The target was a sensor protein from Thermotoga maritima.

Target sequence: METAIITLSKDGRITEWNKKAEQLFGLKKENVLGRRLKDLPDFEEIGSVAESVFENKEPVFLNFYKFGERYFNIRFSPFRNAKTQLLEGVIITIDD

Starting nanobody, numbered sequentially along the chain: QVQLQESGGGLVQAGGSLRLSCTASGRTIKHYFVGWFRQAPGKDREFVAAIDRNGRTTDNAGSVKGRFTISRDNAKNTVYLQMNSLKPEDTAVYYCAAGYIRRWRDESQYQYWGQGTQVTVSS

Predicted complex (target, then binder):
Amino acid sequence: METAIITLSKDGRITEWNKKAEQLFGLKKENVLGRRLKDLPDFEEIGSVAESVFENKEPVFLNFYKFGERYFNIRFSPFRNAKTQLLEGVIITIDD
Amino acid sequence: QVQLQESGGGLVQAGGSLRLSCTASGRTIKHYFVGWFRQAPGKDREFVAAIDRNGRTTDNAGSVKGRFTISRDNAKNTVYLQMNSLKPEDTAVYYCAAGYIRRWRDESQYQYWGQGTQVTVSS
Repeated sequence: METAIITLSKDGRITEWNKKAEQLFGLKKENVLGRRLKDLPDFEEIGSVAESVFENKEPVFLNFYKFGERYFNIRFSPFRNAKTQLLEGVIITIDD
Repeated sequence: QVQLQESGGGLVQAGGSLRLSCTASGRTIKHYFVGWFRQAPGKDREFVAAIDRNGRTTDNAGSVKGRFTISRDNAKNTVYLQMNSLKPEDTAVYYCAAGYIRRWRDESQYQYWGQGTQVTVSS
């Protein structure tokens, strides 16, 4: 089973939205790239957690997160540029 | 890692007041929803009160509504539980907890917990 992957820049804008994310949330990559995750319907809270993860520089795992009628395991991970080691954004992985 | 330390517990007579403090270290408390839970001997741990990140929205268990007030001072990295009109049934170990999401009555949604402070209310 594939994992949904959403990647955010340091300002919370979507830089990656994989095929599984399209399937789970019904939003095409082309329609979400560059938008703030917090501004998407039903993503305000997930976006807020990502902002906290970026500021705290600390991974977060949400077990059995309720999203509508479904439950997800969600992992938030800060990531760094390989060359500069500067914090570049947050990777969000979502498993059913 | 945020670390939480409760303080302000103790022995008080019924009708009295106590203020509990939950002070965060390692990280600023402003990023977290904070809840208070309590556990009396022989009982399950129960929700007491919770407050959102900016302090604008709070929630209290029915058994303490009107008597307990949760507040926060993010500049001092501290969340408070003001307990008035204390009753013997309020006797418990009180825990503060921090989490990231609005399901604040659900203890499983809190990632960080303090060690607890004893509150004893004598008749």

All structures and changes in binding described here were computed, not measured.

## Step 1: K30F and R103G

What K30F in CDR1 and R103G in CDR3 did to predicted binding was weaken it. Neither this variant nor the starting nanobody could be placed reliably on the target, so no contacts explained the decline. The starting design remained the current lead.

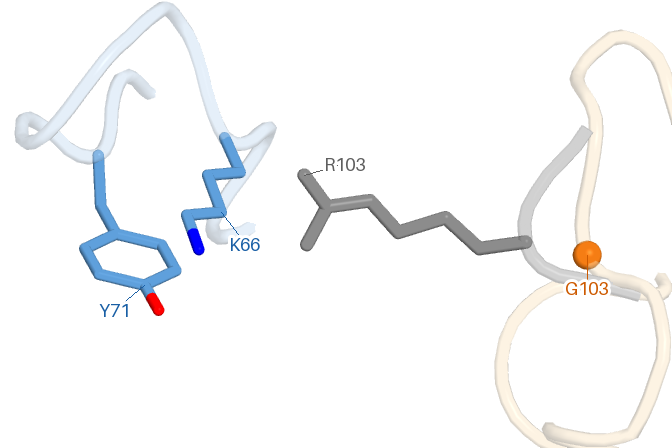
R103G is shown near target K66 and Y71, with the old side chain gray, the new one orange and target residues blue. In every panel, a dashed line is a polar contact in that particular model; the description keeps to bonds found in a majority of the models.

## Step 2: I101V and R103Q

The takeaway for I101V and R103Q, both in CDR3, was that predicted binding improved. A well-defined pose emerged, with V101 nestled against target E45, L62 and Y65. Q103 rested on target Y65 and K66 and hydrogen-bonded to the K66 backbone.

Valine is one carbon smaller than isoleucine and may have fitted better, while glutamine removed a positive charge beside a target lysine. Either could have helped, and both were carried forward.

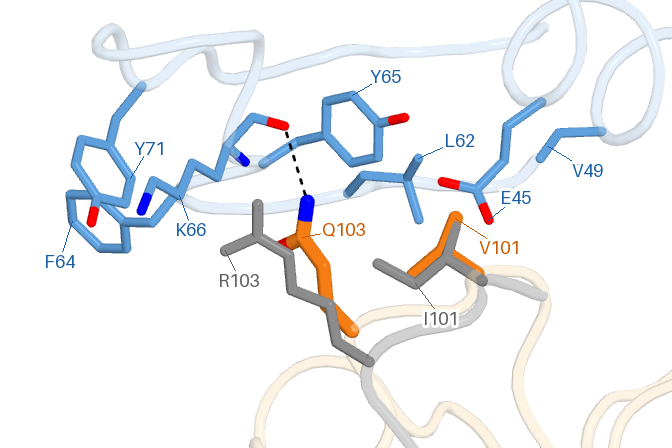
I101V and R103Q are shown with target E45, V49, L62, F64, Y65, K66 and Y71.

## Step 3: R27H

Against the target, the R27H form was predicted to perform on a par with the current lead. In CDR1, R27 had touched target N56, hydrogen-bonded to its backbone and formed a salt bridge with E58. Histidine simply lay against both residues, suggesting that those polar bonds were dispensable, as exposed ones often are. The lead kept R27.

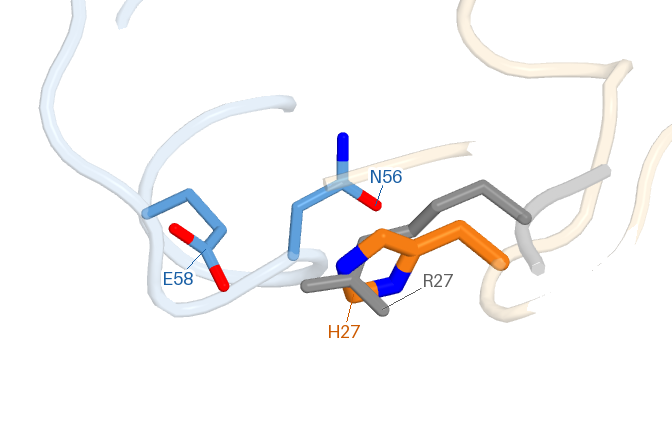
R27H is shown with target N56 and E58.

## Step 4: Y32Q

Y32Q, in CDR1, sharply weakened predicted binding and was discarded. Y32 had only grazed target N56, yet with glutamine the pose became uncertain. So small a contact did not explain the loss, although the aromatic ring may have supported the nanobody's own loops.

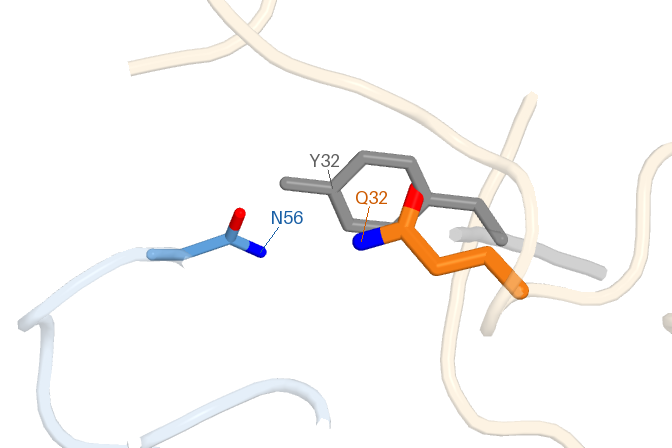
Y32Q is shown with target N56.

## Step 5: R27H and T57D

For R27H combined with T57D in CDR2, the takeaway was that predicted binding deteriorated badly. No reliable pose remained, and the pair was dropped. Since R27H alone had been tolerated, suspicion fell on T57D, even though T57 had no consistent contact with the target. An added negative charge may have been unwelcome near this glutamate-rich surface.

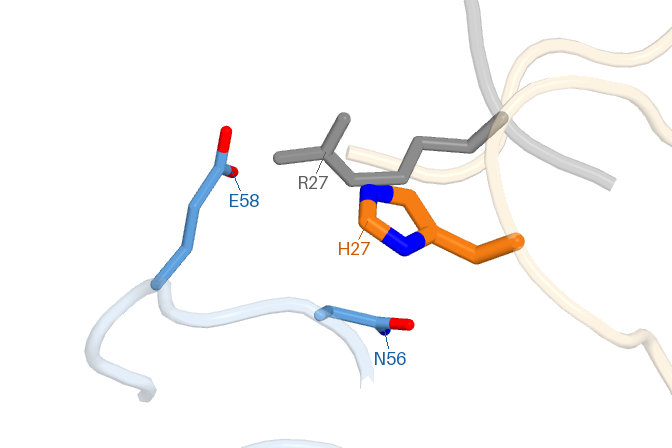
R27H is shown with target N56 and E58.

## Step 6: R27H and H31W

The form carrying R27H and H31W, both in CDR1, performed about as well as the current lead in the prediction. H31 had touched and hydrogen-bonded to target E55, whereas the larger tryptophan spread across E51, S52 and E55 on the helix. H27 hydrogen-bonded to target N56 and E58.

Elsewhere, binder Y100 lost its contact with S52 and its hydrogen bond to N56, and binder Y112 lost its bond to E58. Gains and losses may have cancelled, and the lead was unchanged.

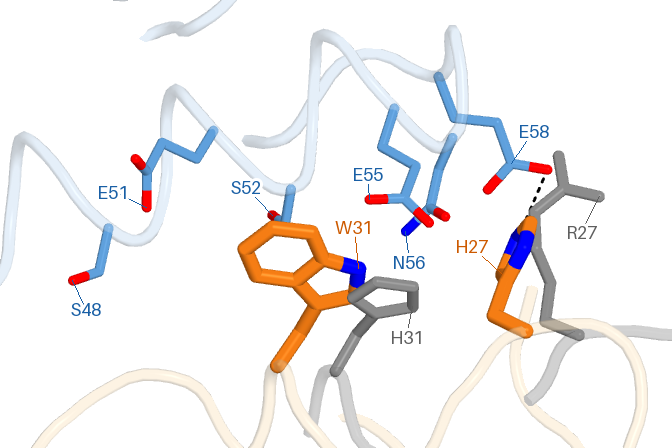
H31W and R27H are shown with target S48, E51, S52, E55, N56 and E58.

## Step 7: H31R and R53H

What H31R and the CDR2 substitution R53H did to modelled binding was weaken it greatly. H31 had bonded to target E55, and R53 had brushed S48, but the variant had no dependable pose. Arginine might have seemed a natural partner for E55, yet a plausible charge pairing was not enough here. The blame could not be divided, and neither substitution was kept.

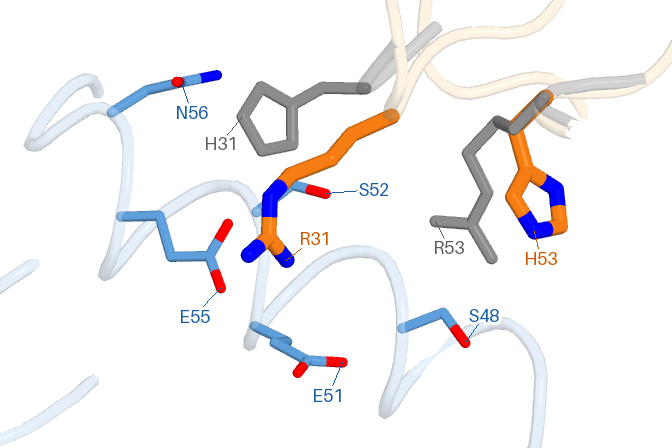
H31R and R53H are shown on the earlier design's pose, with target S48, E51, S52, E55 and N56.

## Step 8: R27Y and Q111Y

With R27Y and the CDR3 substitution Q111Y, the upshot was poorer predicted binding. R27 had engaged target N56 and E58, while Q111 had only skimmed F61 and L62. The two tyrosines left the pose unresolved and were rejected. Histidine had shown that position 27 could do without its salt bridge, so ring bulk at either site was a possible cause.

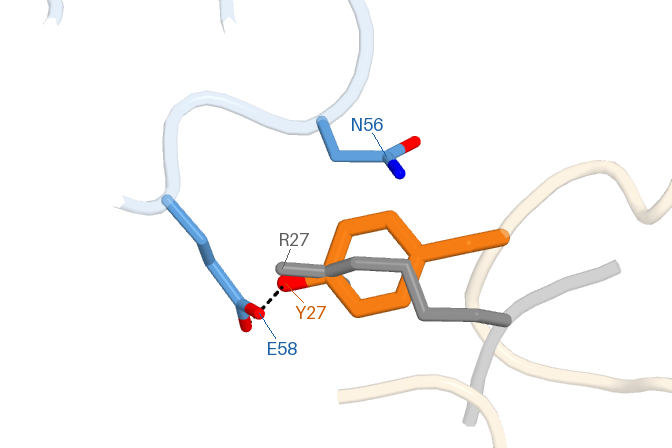
R27Y is shown with target N56 and E58.

## Step 9: I29L and V101I

Against the target, the form with I29L in CDR1 and V101I was predicted to perform worse than the current lead. I29 had made no lasting contact, whereas V101 had fitted against target E45, L62 and Y65. The pose became uncertain, as in the earlier designs with I101. This hinted that the site preferred the smaller valine, though I29L could have contributed. Both were set aside.

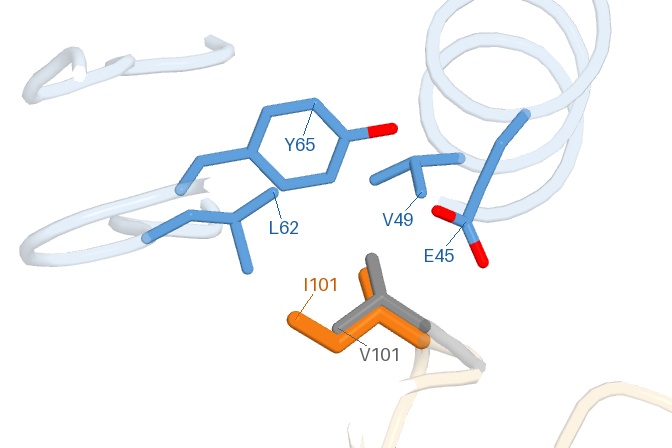
V101I is shown with target E45, V49, L62 and Y65.

## Step 10: H31W and F33Y

Together, H31W and F33Y in CDR1 strengthened predicted binding. Tryptophan again traded the histidine's hydrogen bond for broader coverage of target E51, S52 and E55. F33 had scarcely reached target E45, but tyrosine's added hydroxyl hydrogen-bonded to it.

Neighboring contacts shifted too. Binder R53 gained a salt bridge with target E44, and binder Y100 gained contact with L62 while leaving S52 and N56. Binder R27 lost its bond to the N56 backbone. H31W had brought no net gain alongside R27H, which pointed toward F33Y or the combination, but neither was tested alone. Both entered the current lead.

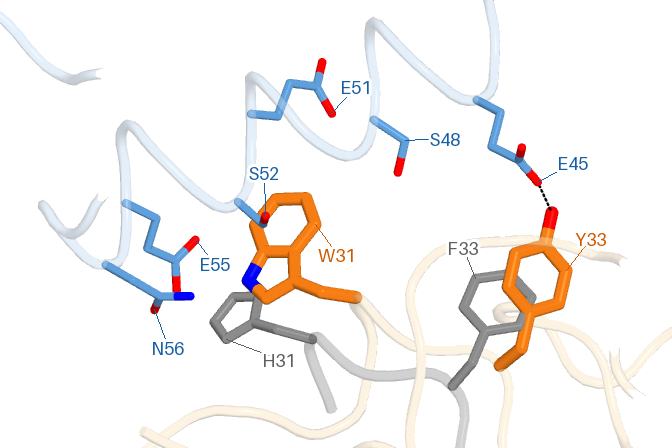
H31W and F33Y are shown with target E45, S48, E51, S52, E55 and N56.

## Step 11: K30R and Y100F

The takeaway for K30R and Y100F was a steep fall in predicted binding. K30 had lightly touched target E55, and Y100, in CDR3, had sat on the hydrophobic patch formed by V49, V60 and L62. Both substitutions were conservative, yet the variant could not be placed with confidence. The tyrosine hydroxyl or the lysine's shape may have mattered, but the contacts did not say which. The lead kept both original residues.

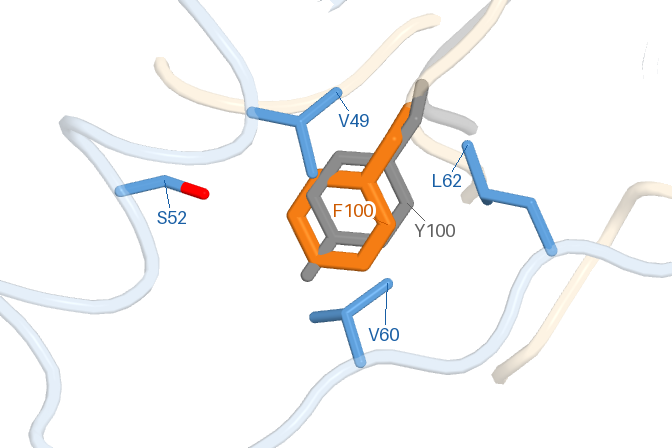
Y100F is shown with target V49, S52, V60 and L62.

## Step 12: Q109K

The Q109K form was predicted to bind the target better than the current lead, and took its place. In CDR3, Q109 had made no persistent contact, while lysine hydrogen-bonded to the backbone of F64 in a target loop. Its longer, flexible side chain probably helped it reach a backbone carbonyl, and its positive charge may also have suited the acidic target.

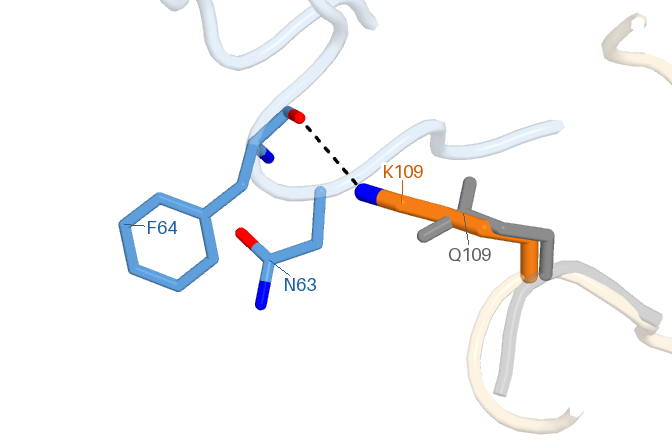
Q109K is shown with target N63 and F64.

## Step 13: K30I

What K30I did to computed binding was weaken it severely, and it was not retained. K30 had made only glancing contact with target E55, but isoleucine left no trustworthy pose. Lost charge attraction was one possibility, although the variant with R30 had also fared badly, with Y100F alongside. A branched hydrophobic residue might instead have disturbed CDR1.

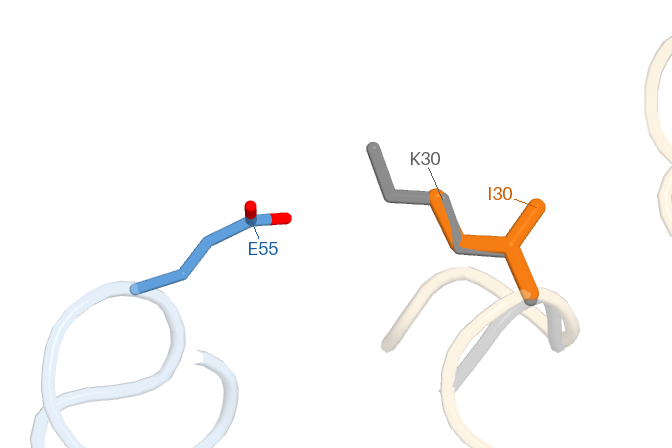
K30I is shown on the earlier design's pose, with target E55.

## Step 14: Y100H

For Y100H, the upshot was that predicted binding deteriorated sharply, so tyrosine stayed. Histidine touched the same target residues, V49, V60 and L62, so the contacts alone did not account for the loss. Its smaller, more polar ring probably covered this hydrophobic patch less well.

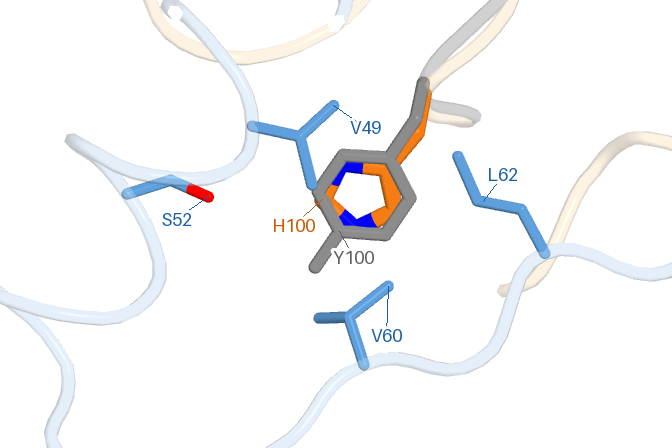
Y100H is shown with target V49, S52, V60 and L62.

## Step 15: T28I and R53Y

The form with T28I in CDR1 and R53Y performed far worse than the current lead in the model, and was dropped. T28 had just brushed target E55, while R53 had formed a salt bridge with E44 and a hydrogen bond with S48. No clear pose survived. Tyrosine could not replace the charge pairing, making R53Y the likelier cause, though T28I was not excluded.

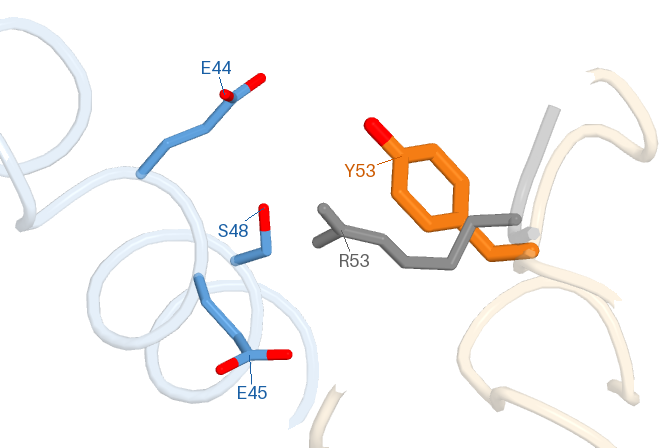
R53Y is shown with target E44, E45 and S48.

## Step 16: Y100K

Y100K greatly weakened predicted binding and was rejected. The ring that had covered target V49, V60 and L62 gave way to a flexible, charged chain, and the pose was no longer well defined. Burying a charge against hydrophobic side chains is costly, which probably outweighed any attraction to the acidic surroundings.

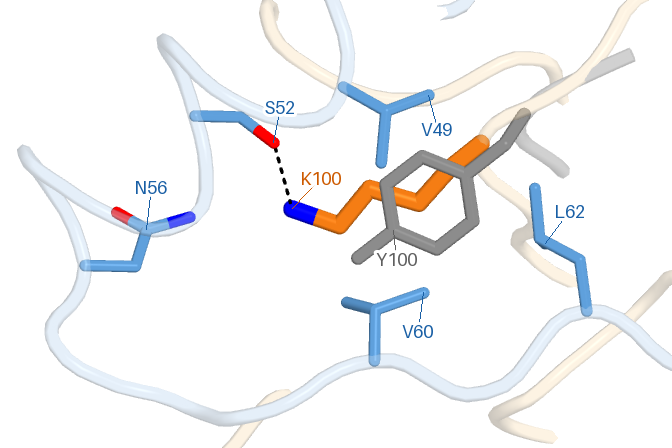
Y100K is shown with target V49, S52, N56, V60 and L62.

## Step 17: W31Y and K109F

The takeaway for W31Y and K109F was that predicted binding declined. Y31 kept tryptophan's contacts with target E51, S52 and E55 and added a hydrogen bond to E55. F109 only grazed target N63 and F64 and could not supply lysine's bond to the backbone. That loss was the more evident explanation, though the smaller ring at 31 may also have counted. Neither substitution was kept.

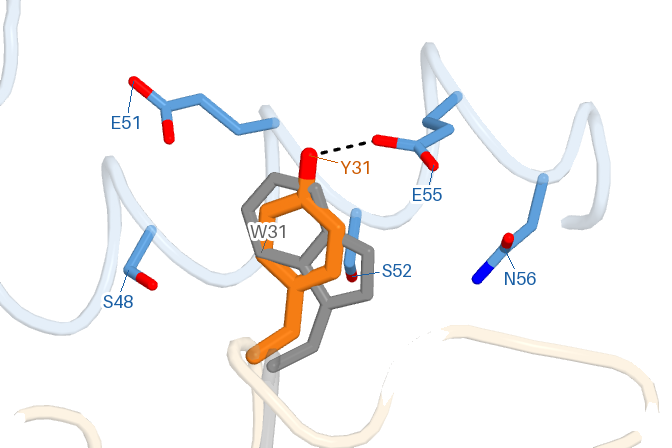
W31Y is shown with target S48, E51, S52, E55 and N56.

## The final design and the target's preferences

The best design came from step 12 and carried H31W, F33Y, I101V, R103Q and Q109K. It had a confidently modelled interface and was predicted to bind far better than the start.

Final sequence: QVQLQESGGGLVQAGGSLRLSCTASGRTIKWYYVGWFRQAPGKDREFVAAIDRNGRTTDNAGSVKGRFTISRDNAKNTVYLQMNSLKPEDTAVYYCAAGYVRQWRDESKYQYWGQGTQVTVSS

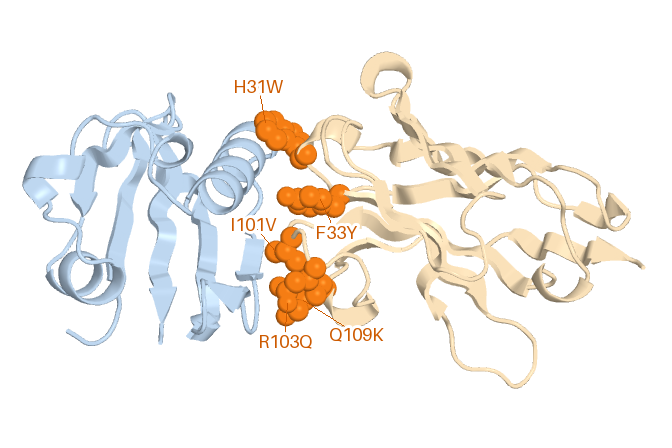
The final complex is shown with the target pale blue, the binder pale orange and side chains that differ from the start as orange spheres.

The predictions favored a binder that covered the target's hydrophobic patch and met the nearby acidic helix with suitable partners. Binder Y100 lay on V49, V60 and L62, and no replacement tried matched it. Beside it, a compact valine at 101 fitted against E45, L62 and Y65.

Along the helix, the favored residues were a broad aromatic at binder position 31 over E51, S52 and E55, a tyrosine at 33 bonding to E45, and an arginine at 53 pairing with E44 and S48. The backbone of binder R102 also bonded to E45, and lysine at 109 reached the target's F64 backbone. Position 27, resting on N56, had tolerated histidine, and Q103's early contacts were not among the main ones in the final model.

The predictions argued against histidine or lysine at binder position 100 and, less directly, against removing R53 or adding an acid at 57. They also favored keeping K30 and Y32, where single substitutions were very costly even though the original residues had hardly touched the target.